# Editing a nanobody against D-erythro-7,8-dihydroneopterin triphosphate 2'-epimerase

The target was D-erythro-7,8-dihydroneopterin triphosphate 2'-epimerase from Fokinia.

Target sequence: MGLSDFSTAILRISQLALLVHLGCSKEERQFKQEVWIDVSLEFSTLPNACLDDRISSCVCYKSLCDKILLFAEKASFNTIERLAYAIYEIITDYIIKSSENPFKHAIEVDIHKKNTPTTAIREGAFFKLRINNDVNVFDTL

Starting nanobody, numbered sequentially along the chain: QVQLQESGGGLVQAGGSLRLSCAVSGISVSLAQVYWYRQAPGKQRELVAIIFPVVGNNYADSAKGRFTISRDNTKNTVYLQMDNLKPEDTAVYYCNARDPSGGYWGQGTQVTVSS

Computed backbone of the complex, before any changes:
Amino acid sequence: MGLSDFSTAILRISQLALLVHLGCSKEERQFKQEVWIDVSLEFSTLPNACLDDRISSCVCYKSLCDKILLFAEKASFNTIERLAYAIYEIITDYIIKSSENPFKHAIEVDIHKKNTPTTAIREGAFFKLRINNDVNVFDTL
Amino acid sequence: QVQLQESGGGLVQAGGSLRLSCAVSGISVSLAQVYWYRQAPGKQRELVAIIFPVVGNNYADSAKGRFTISRDNTKNTVYLQMDNLKPEDTAVYYCNARDPSGGYWGQGTQVTVSS
Repeated sequence: MGLSDFSTAILRISQLALLVHLGCSKEERQFKQEVWIDVSLEFSTLPNACLDDRISSCVCYKSLCDKILLFAEKASFNTIERLAYAIYEIITDYIIKSSENPFKHAIEVDIHKKNTPTTAIREGAFFKLRINNDVNVFDTL
Repeated sequence: QVQLQESGGGLVQAGGSLRLSCAVSGISVSLAQVYWYRQAPGKQRELVAIIFPVVGNNYADSAKGRFTISRDNTKNTVYLQMDNLKPEDTAVYYCNARDPSGGYWGQGTQVTVSS
């Protein structure tokens, strides 16, 4: 349909609170700290739920958040970059396994680490990762 | 250039085992998401297993407990160990590797499970 060629839709999950072992030193990683993440899923085709109003026709953000939270319970990373990449992988896995139709999408993960090793940083540190996934490669075979 | 070559398919009796290999050149499997898909005659391709660089492995329900995906970084190769094979596992098996530069497919290897 012509709408799918022009449409960009975004599902954004804002300030999901994770408890993770994170930091450059063993001391910082010893106990979980709270970090906030923003997740954006950008679709290059109109999600079917926009047209049919069915829960089964959209990404279930609750289910996605539950998978991210479950992963975080056991996660330990030195860097916010590695954490962001792991979350991207969780989201990719969810999309690929949940989608009945392959489609192009982009995933953006933005991590806000509120606690930093220096008090001179007043608002914490941020790392943003944006990756385009093209899962529709079969069409080129 | 990125190339993927599947091997290890063949004919096996039900209950048997096969190990498929996906040899990769042009990108590093240690940094790639690698998927195994399969396609039976007259059916759509379906996901079988995934291996991610950071978060590890996941499987389709039909593969859980029977199939194991693994990676050998020194050989730049991903494997699919298939145990307790059933006739419904008969399909062409494809590997797909994806990294920031793009997504790439192999040409497939036939697995046939006789009853």

All structures and changes in binding described here came from computation, not from experiment.

## A32L

A32L, in CDR1, scored above the starting nanobody and became the working design. Neither alanine nor leucine made steady contact with the target. Elsewhere, the binder's R98 left target D134 and hydrogen-bonded to the backbone of V135 instead. Leucine may have helped indirectly by settling the loops, but the contacts did not establish a cause.

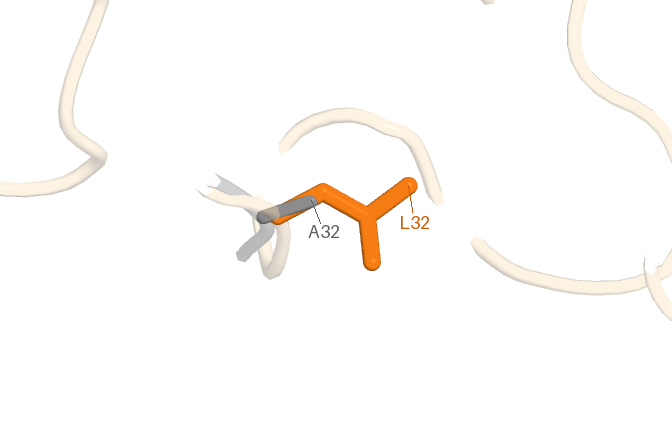
A32L, with the old side chain in gray and the new in orange; target residues, blue in the close-ups, are too distant to appear here. Throughout, dashed lines are the polar contacts of just the one model drawn; the text follows the consensus of the predictions, so the two can differ.

## V55A

The CDR2 edit V55A scored far below the working design. Valine had nestled against target F71, A86, E89 and I90, with its backbone hydrogen-bonded to E89. With alanine, no reliable binding arrangement emerged. A lone methyl group was probably too small for this largely hydrophobic patch.

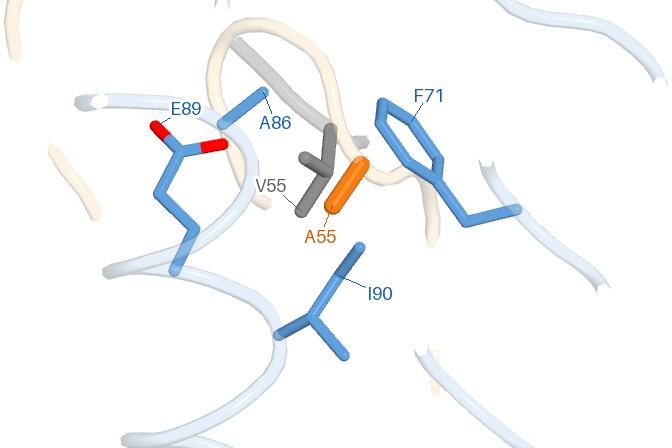
V55A beside target F71, A86, E89 and I90.

## R98S

In CDR3, R98S was predicted to destabilize the complex severely. Arginine had reached the backbone of target V135 with a hydrogen bond, whereas the serine candidate could not be placed with confidence. Serine can also hydrogen-bond, so lost reach or bulk was the likelier problem.

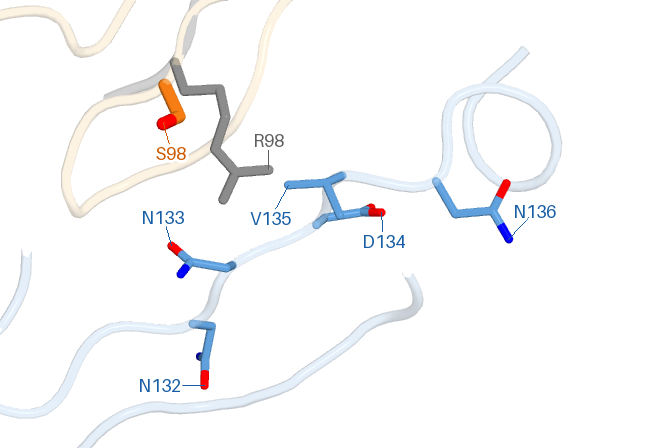
R98S and the target stretch from N132 to N136.

## V54E

Putting glutamate into CDR2 with V54E left the candidate far below the working design. Valine had lain against target F77, R82, Y85, A86 and E89, and its backbone had bonded to E89. The glutamate version had no dependable placement. Although target R82 offered a positive charge, partly burying a carboxylate beside E89 probably cost too much.

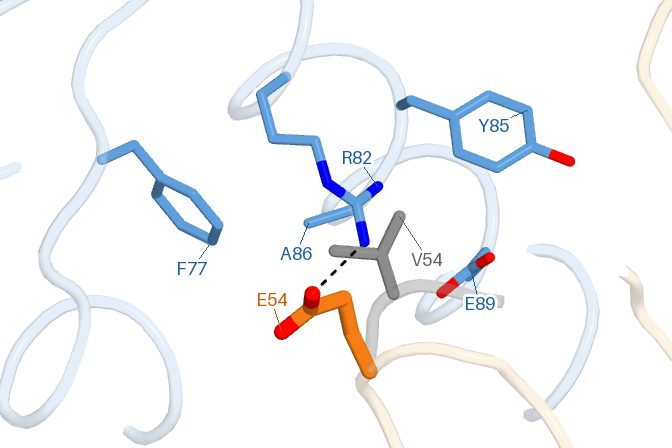
V54E among target F77, R82, Y85, A86 and E89.

## V55I

V55I was predicted to stabilize the complex and joined A32L in the working design. Isoleucine kept valine's contacts with target F71, A86, E89 and I90, including the backbone hydrogen bond, although binder R98 lost its bond to target V135. With the same partners at position 55, the extra carbon plausibly filled the patch more fully, consistent with alanine's poor showing.

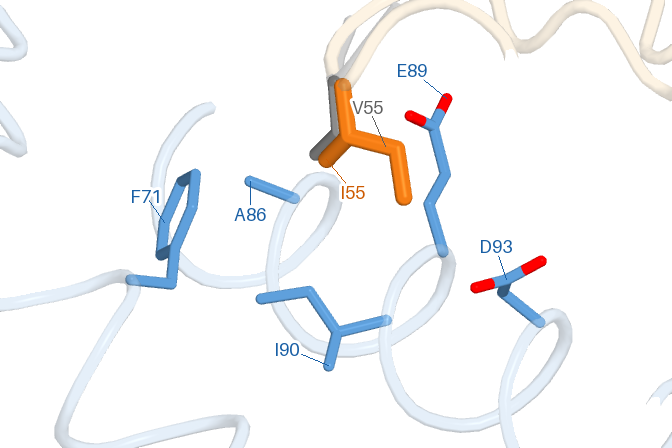
V55I with target F71, A86, E89, I90 and D93.

## F52V

The candidate carrying F52V, in CDR2, scored far below the working design. The phenylalanine ring had rested across target E89, T92 and D93, and without it the complex could not be modelled confidently. Even charged and polar residues offer carbon surface to a ring, and valine was probably too short to cover it.

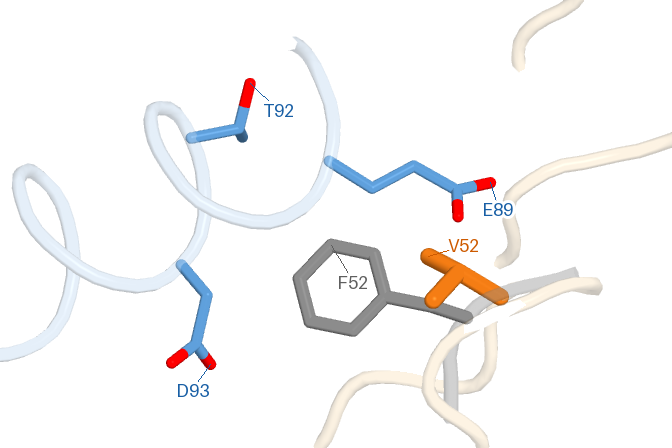
F52V next to target E89, T92 and D93.

## L31Y

L31Y scored level with the working design and was not kept. This CDR1 leucine had only grazed target Y85, and tyrosine found no lasting partner. The position seemed too peripheral for a larger ring to matter.

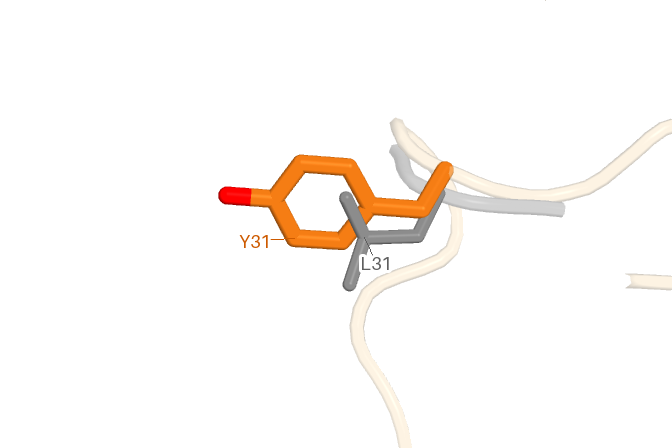
L31Y, with no target residue near enough to draw.

## I55P

A large destabilization of the complex was predicted for I55P. Isoleucine had contacted target F71, A86, E89 and I90, but the proline candidate found no trustworthy orientation. Proline lacks a backbone NH, so it probably forfeited the hydrogen bond to E89. Its ring may also have distorted the loop and filled the patch poorly.

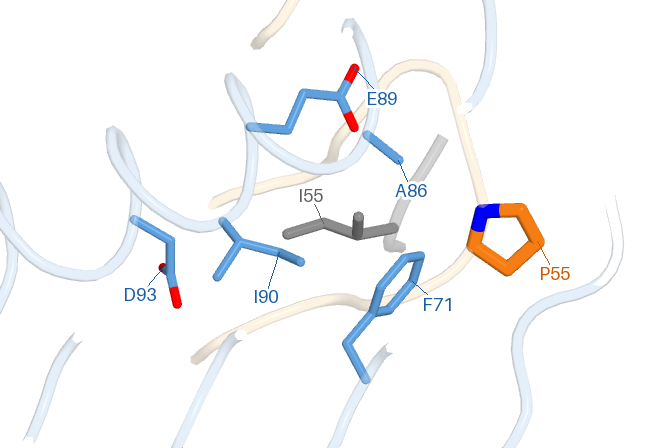
I55P, laid onto the earlier design's pose, near target F71, A86, E89, I90 and D93.

## R98D

R98D scored below the working design. By this stage, arginine hydrogen-bonded to target N133 and leaned on V137. Aspartate held no steady contact, and the binder's W105 also lost touch with target L141. Like serine, aspartate was probably too short, though the contacts did not explain why its penalty was milder.

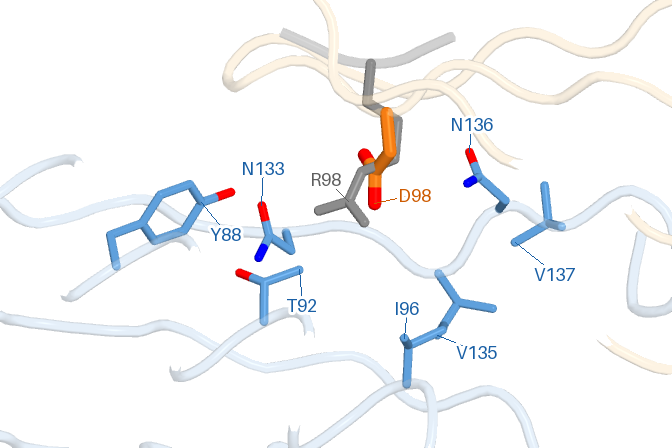
R98D with target residues including N133, V135 and V137.

## N96D

Predicted stability was essentially unchanged by N96D in CDR3, so asparagine stayed. Both side chains sat against target V137. Their similar shapes apparently mattered more to this contact than the added charge.

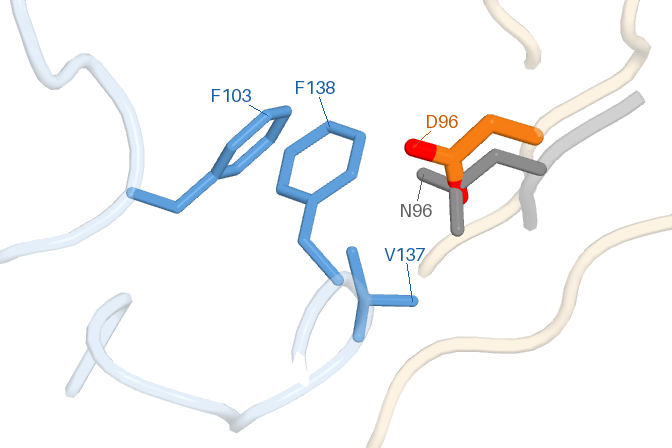
N96D near target F103, V137 and F138.

## P53R

P53R, in CDR2, was predicted to destabilize the complex. Proline had only brushed target E89, while arginine packed against Y85 and made a backbone hydrogen bond to E89. However, binder Q33 switched its hydrogen bond from target Y88 to E89, and binder P100 lost contact with target I131. The local gains may have been outweighed by disturbance elsewhere.

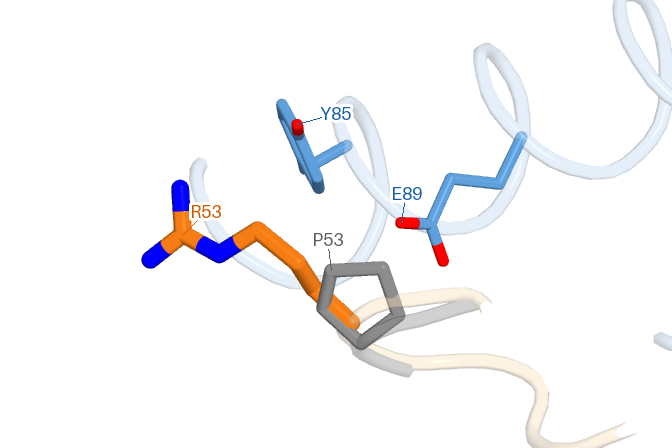
P53R alongside target Y85 and E89.

## Q33L

With Q33L in CDR1, the candidate fell below the working design. Glutamine had hydrogen-bonded to target Y88, whereas leucine merely skimmed Y85, Y88, E89 and T92. Such light contacts apparently could not replace a polar interaction.

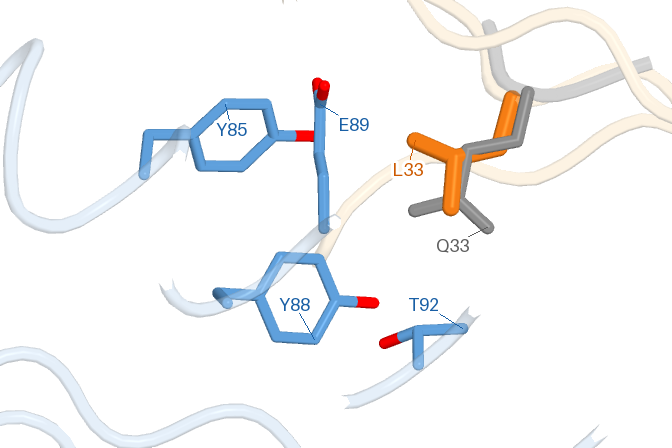
Q33L facing target Y85, Y88, E89 and T92.

## V54W

V54W was predicted to destabilize the complex strongly. Tryptophan retained contact with target R82, Y85 and E89, along with the backbone hydrogen bond, but lost F77 and A86. A new bond from binder R98 to the backbone of target D134 did not compensate. The indole was probably too large to enter valine's niche. Together with V54E, this suggested a preference for something compact and nonpolar.

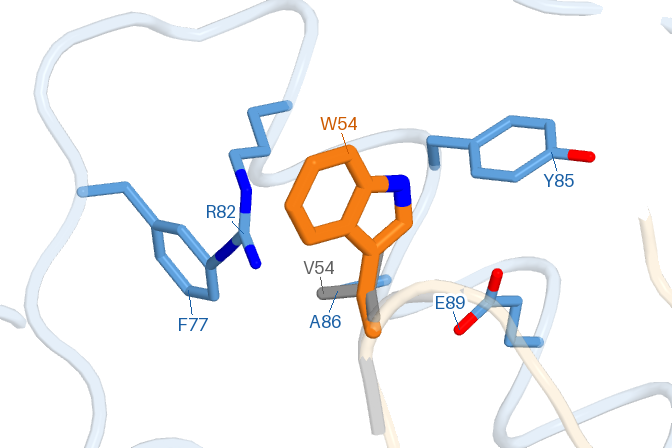
V54W against target F77, R82, Y85, A86 and E89.

## R98F

R98F scored about the same as the working design, which retained arginine. The hydrogen bond to target N133 and contact with V137 gave way to packing against N133 and V135. The backbone of binder Y59 also gained a bond to target K97. Since phenylalanine was tolerated where serine and aspartate were not, size seemed more important here than positive charge.

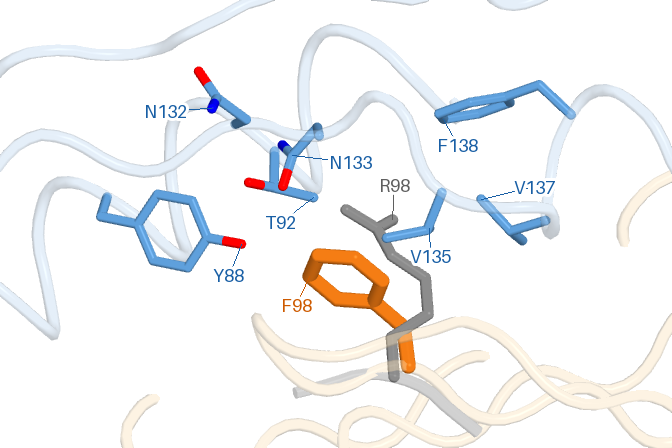
R98F with target residues including N133, V135 and V137.

## N58S

The CDR2 edit N58S scored far above the working design and was carried forward with A32L and V55I. Serine preserved asparagine's hydrogen bonds to target D93 and K97 while giving up its packing against K97. A hydroxyl can both donate and accept hydrogen bonds, which suits an acid beside a lysine. The shorter side chain may have made these bonds with less crowding, though the contacts alone did not explain so large a gain.

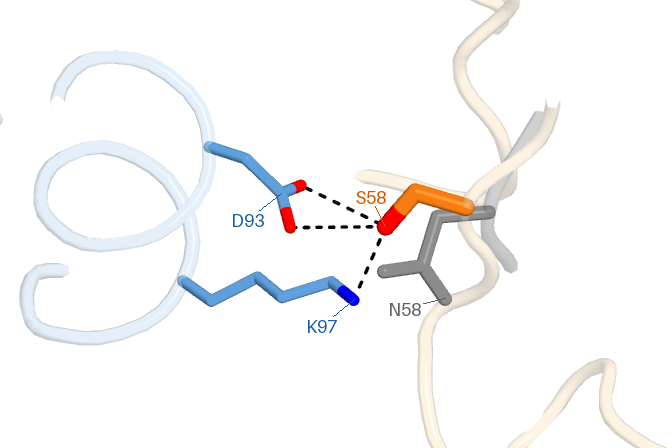
N58S beside target D93 and K97.

## P53V

P53V left the candidate on a par with the working design and was set aside. Proline had lightly touched target R82 and E89. Valine, like arginine, met Y85 and bonded to E89 through its backbone, and binder Q33 again switched from target Y88 to E89. That switch was therefore unlikely to explain P53R's penalty alone. Arginine's bulk or charge, or the lost contact between binder P100 and target I131, were better suspects.

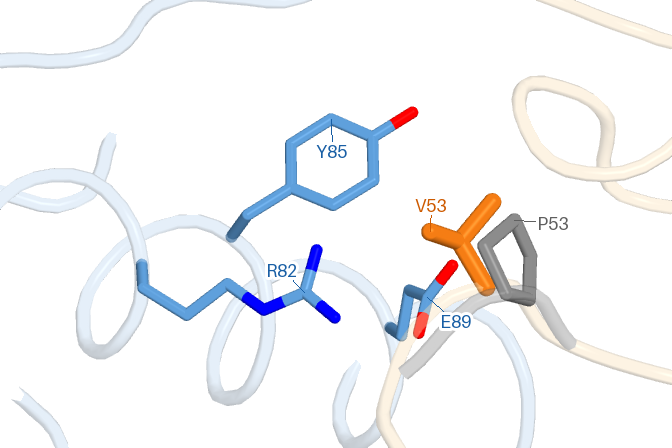
P53V near target R82, Y85 and E89.

## G102N

No appreciable change in stability was predicted for G102N in CDR3, and glycine remained. Neither residue engaged the target steadily. In the binder's framework, Y94 gained contact with target L141 and W105 hydrogen-bonded to target T140, but these additions at the target's tail brought no evident benefit.

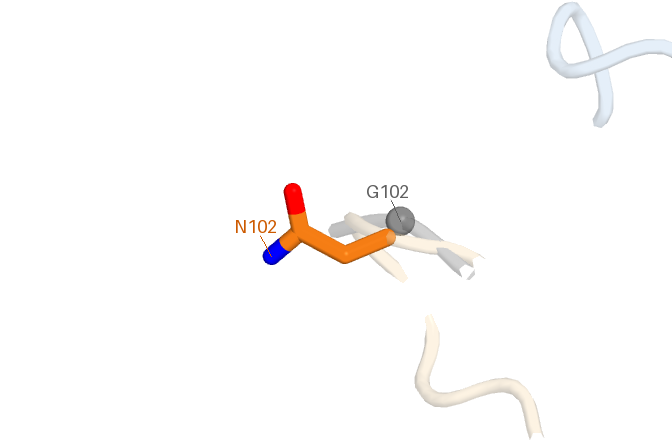
G102N, with no target residue within drawing distance.

## Y104F

Y104F, also in CDR3, scored even with the working design and was not adopted. Neither ring had a steady target partner, so removing the hydroxyl presumably took nothing from the interface.

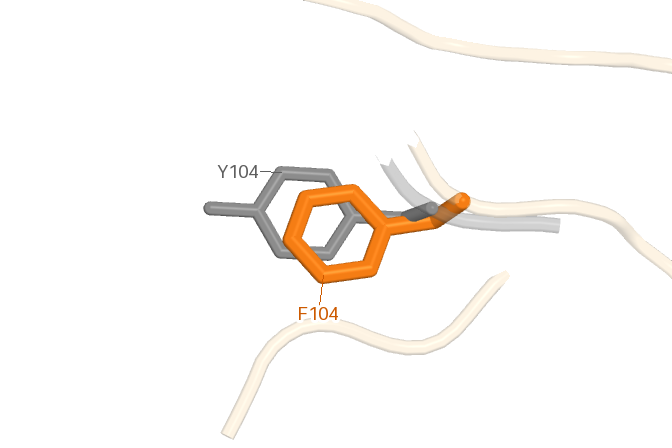
Y104F, with no target residue close enough to show.

## The resulting design

The best design overall carried A32L+V55I+N58S. It scored far above the starting nanobody, and its interface was predicted with confidence.

Final sequence: QVQLQESGGGLVQAGGSLRLSCAVSGISVSLLQVYWYRQAPGKQRELVAIIFPVIGNSYADSAKGRFTISRDNTKNTVYLQMDNLKPEDTAVYYCNARDPSGGYWGQGTQVTVSS

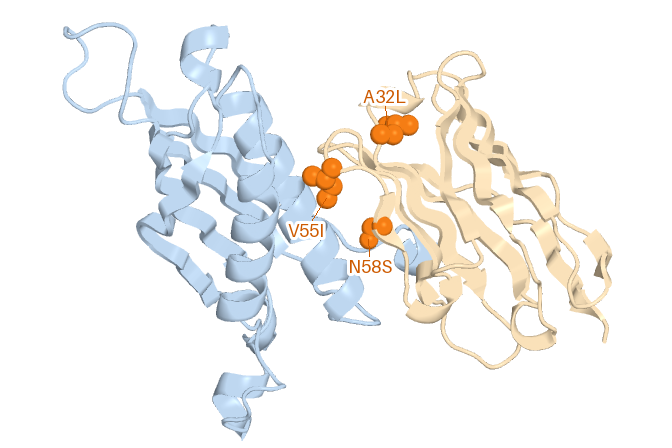
The whole final complex, with the target in pale blue, the binder in pale orange and the side chains of A32L+V55I+N58S as orange spheres.

## What this target wants from a binder

The predictions favored a closely fitted CDR2 against the target's helical surface. Binder position 52 did best with an aromatic ring over target E89, T92 and D93. Position 54 favored compact valine near target F77 and A86, and position 55 favored isoleucine against target F71 and I90, with both backbones bonding to E89. At position 58, small, polar serine suited target D93 and K97.

Outside CDR2, the predictions favored a hydrogen-bonding glutamine at 33 facing target Y88, leucine at 32 for unclear reasons, and a large side chain at 98, either arginine or phenylalanine. In the final model, binder Y35 and L47 covered target I96, and binder P100 met target Y85 and I131. Framework residues Y37, R45, Y94 and W105 gathered around target F138. None of these supporting residues was edited, so their importance remained untested.

The predictions argued against shrinking binder positions 52, 55 or 98, and against an acid or a bulky ring at 54. Proline at 55, arginine at 53 and leucine at 33 were also disfavored, while the edits tried at 31, 96, 102 and 104 made little predicted difference.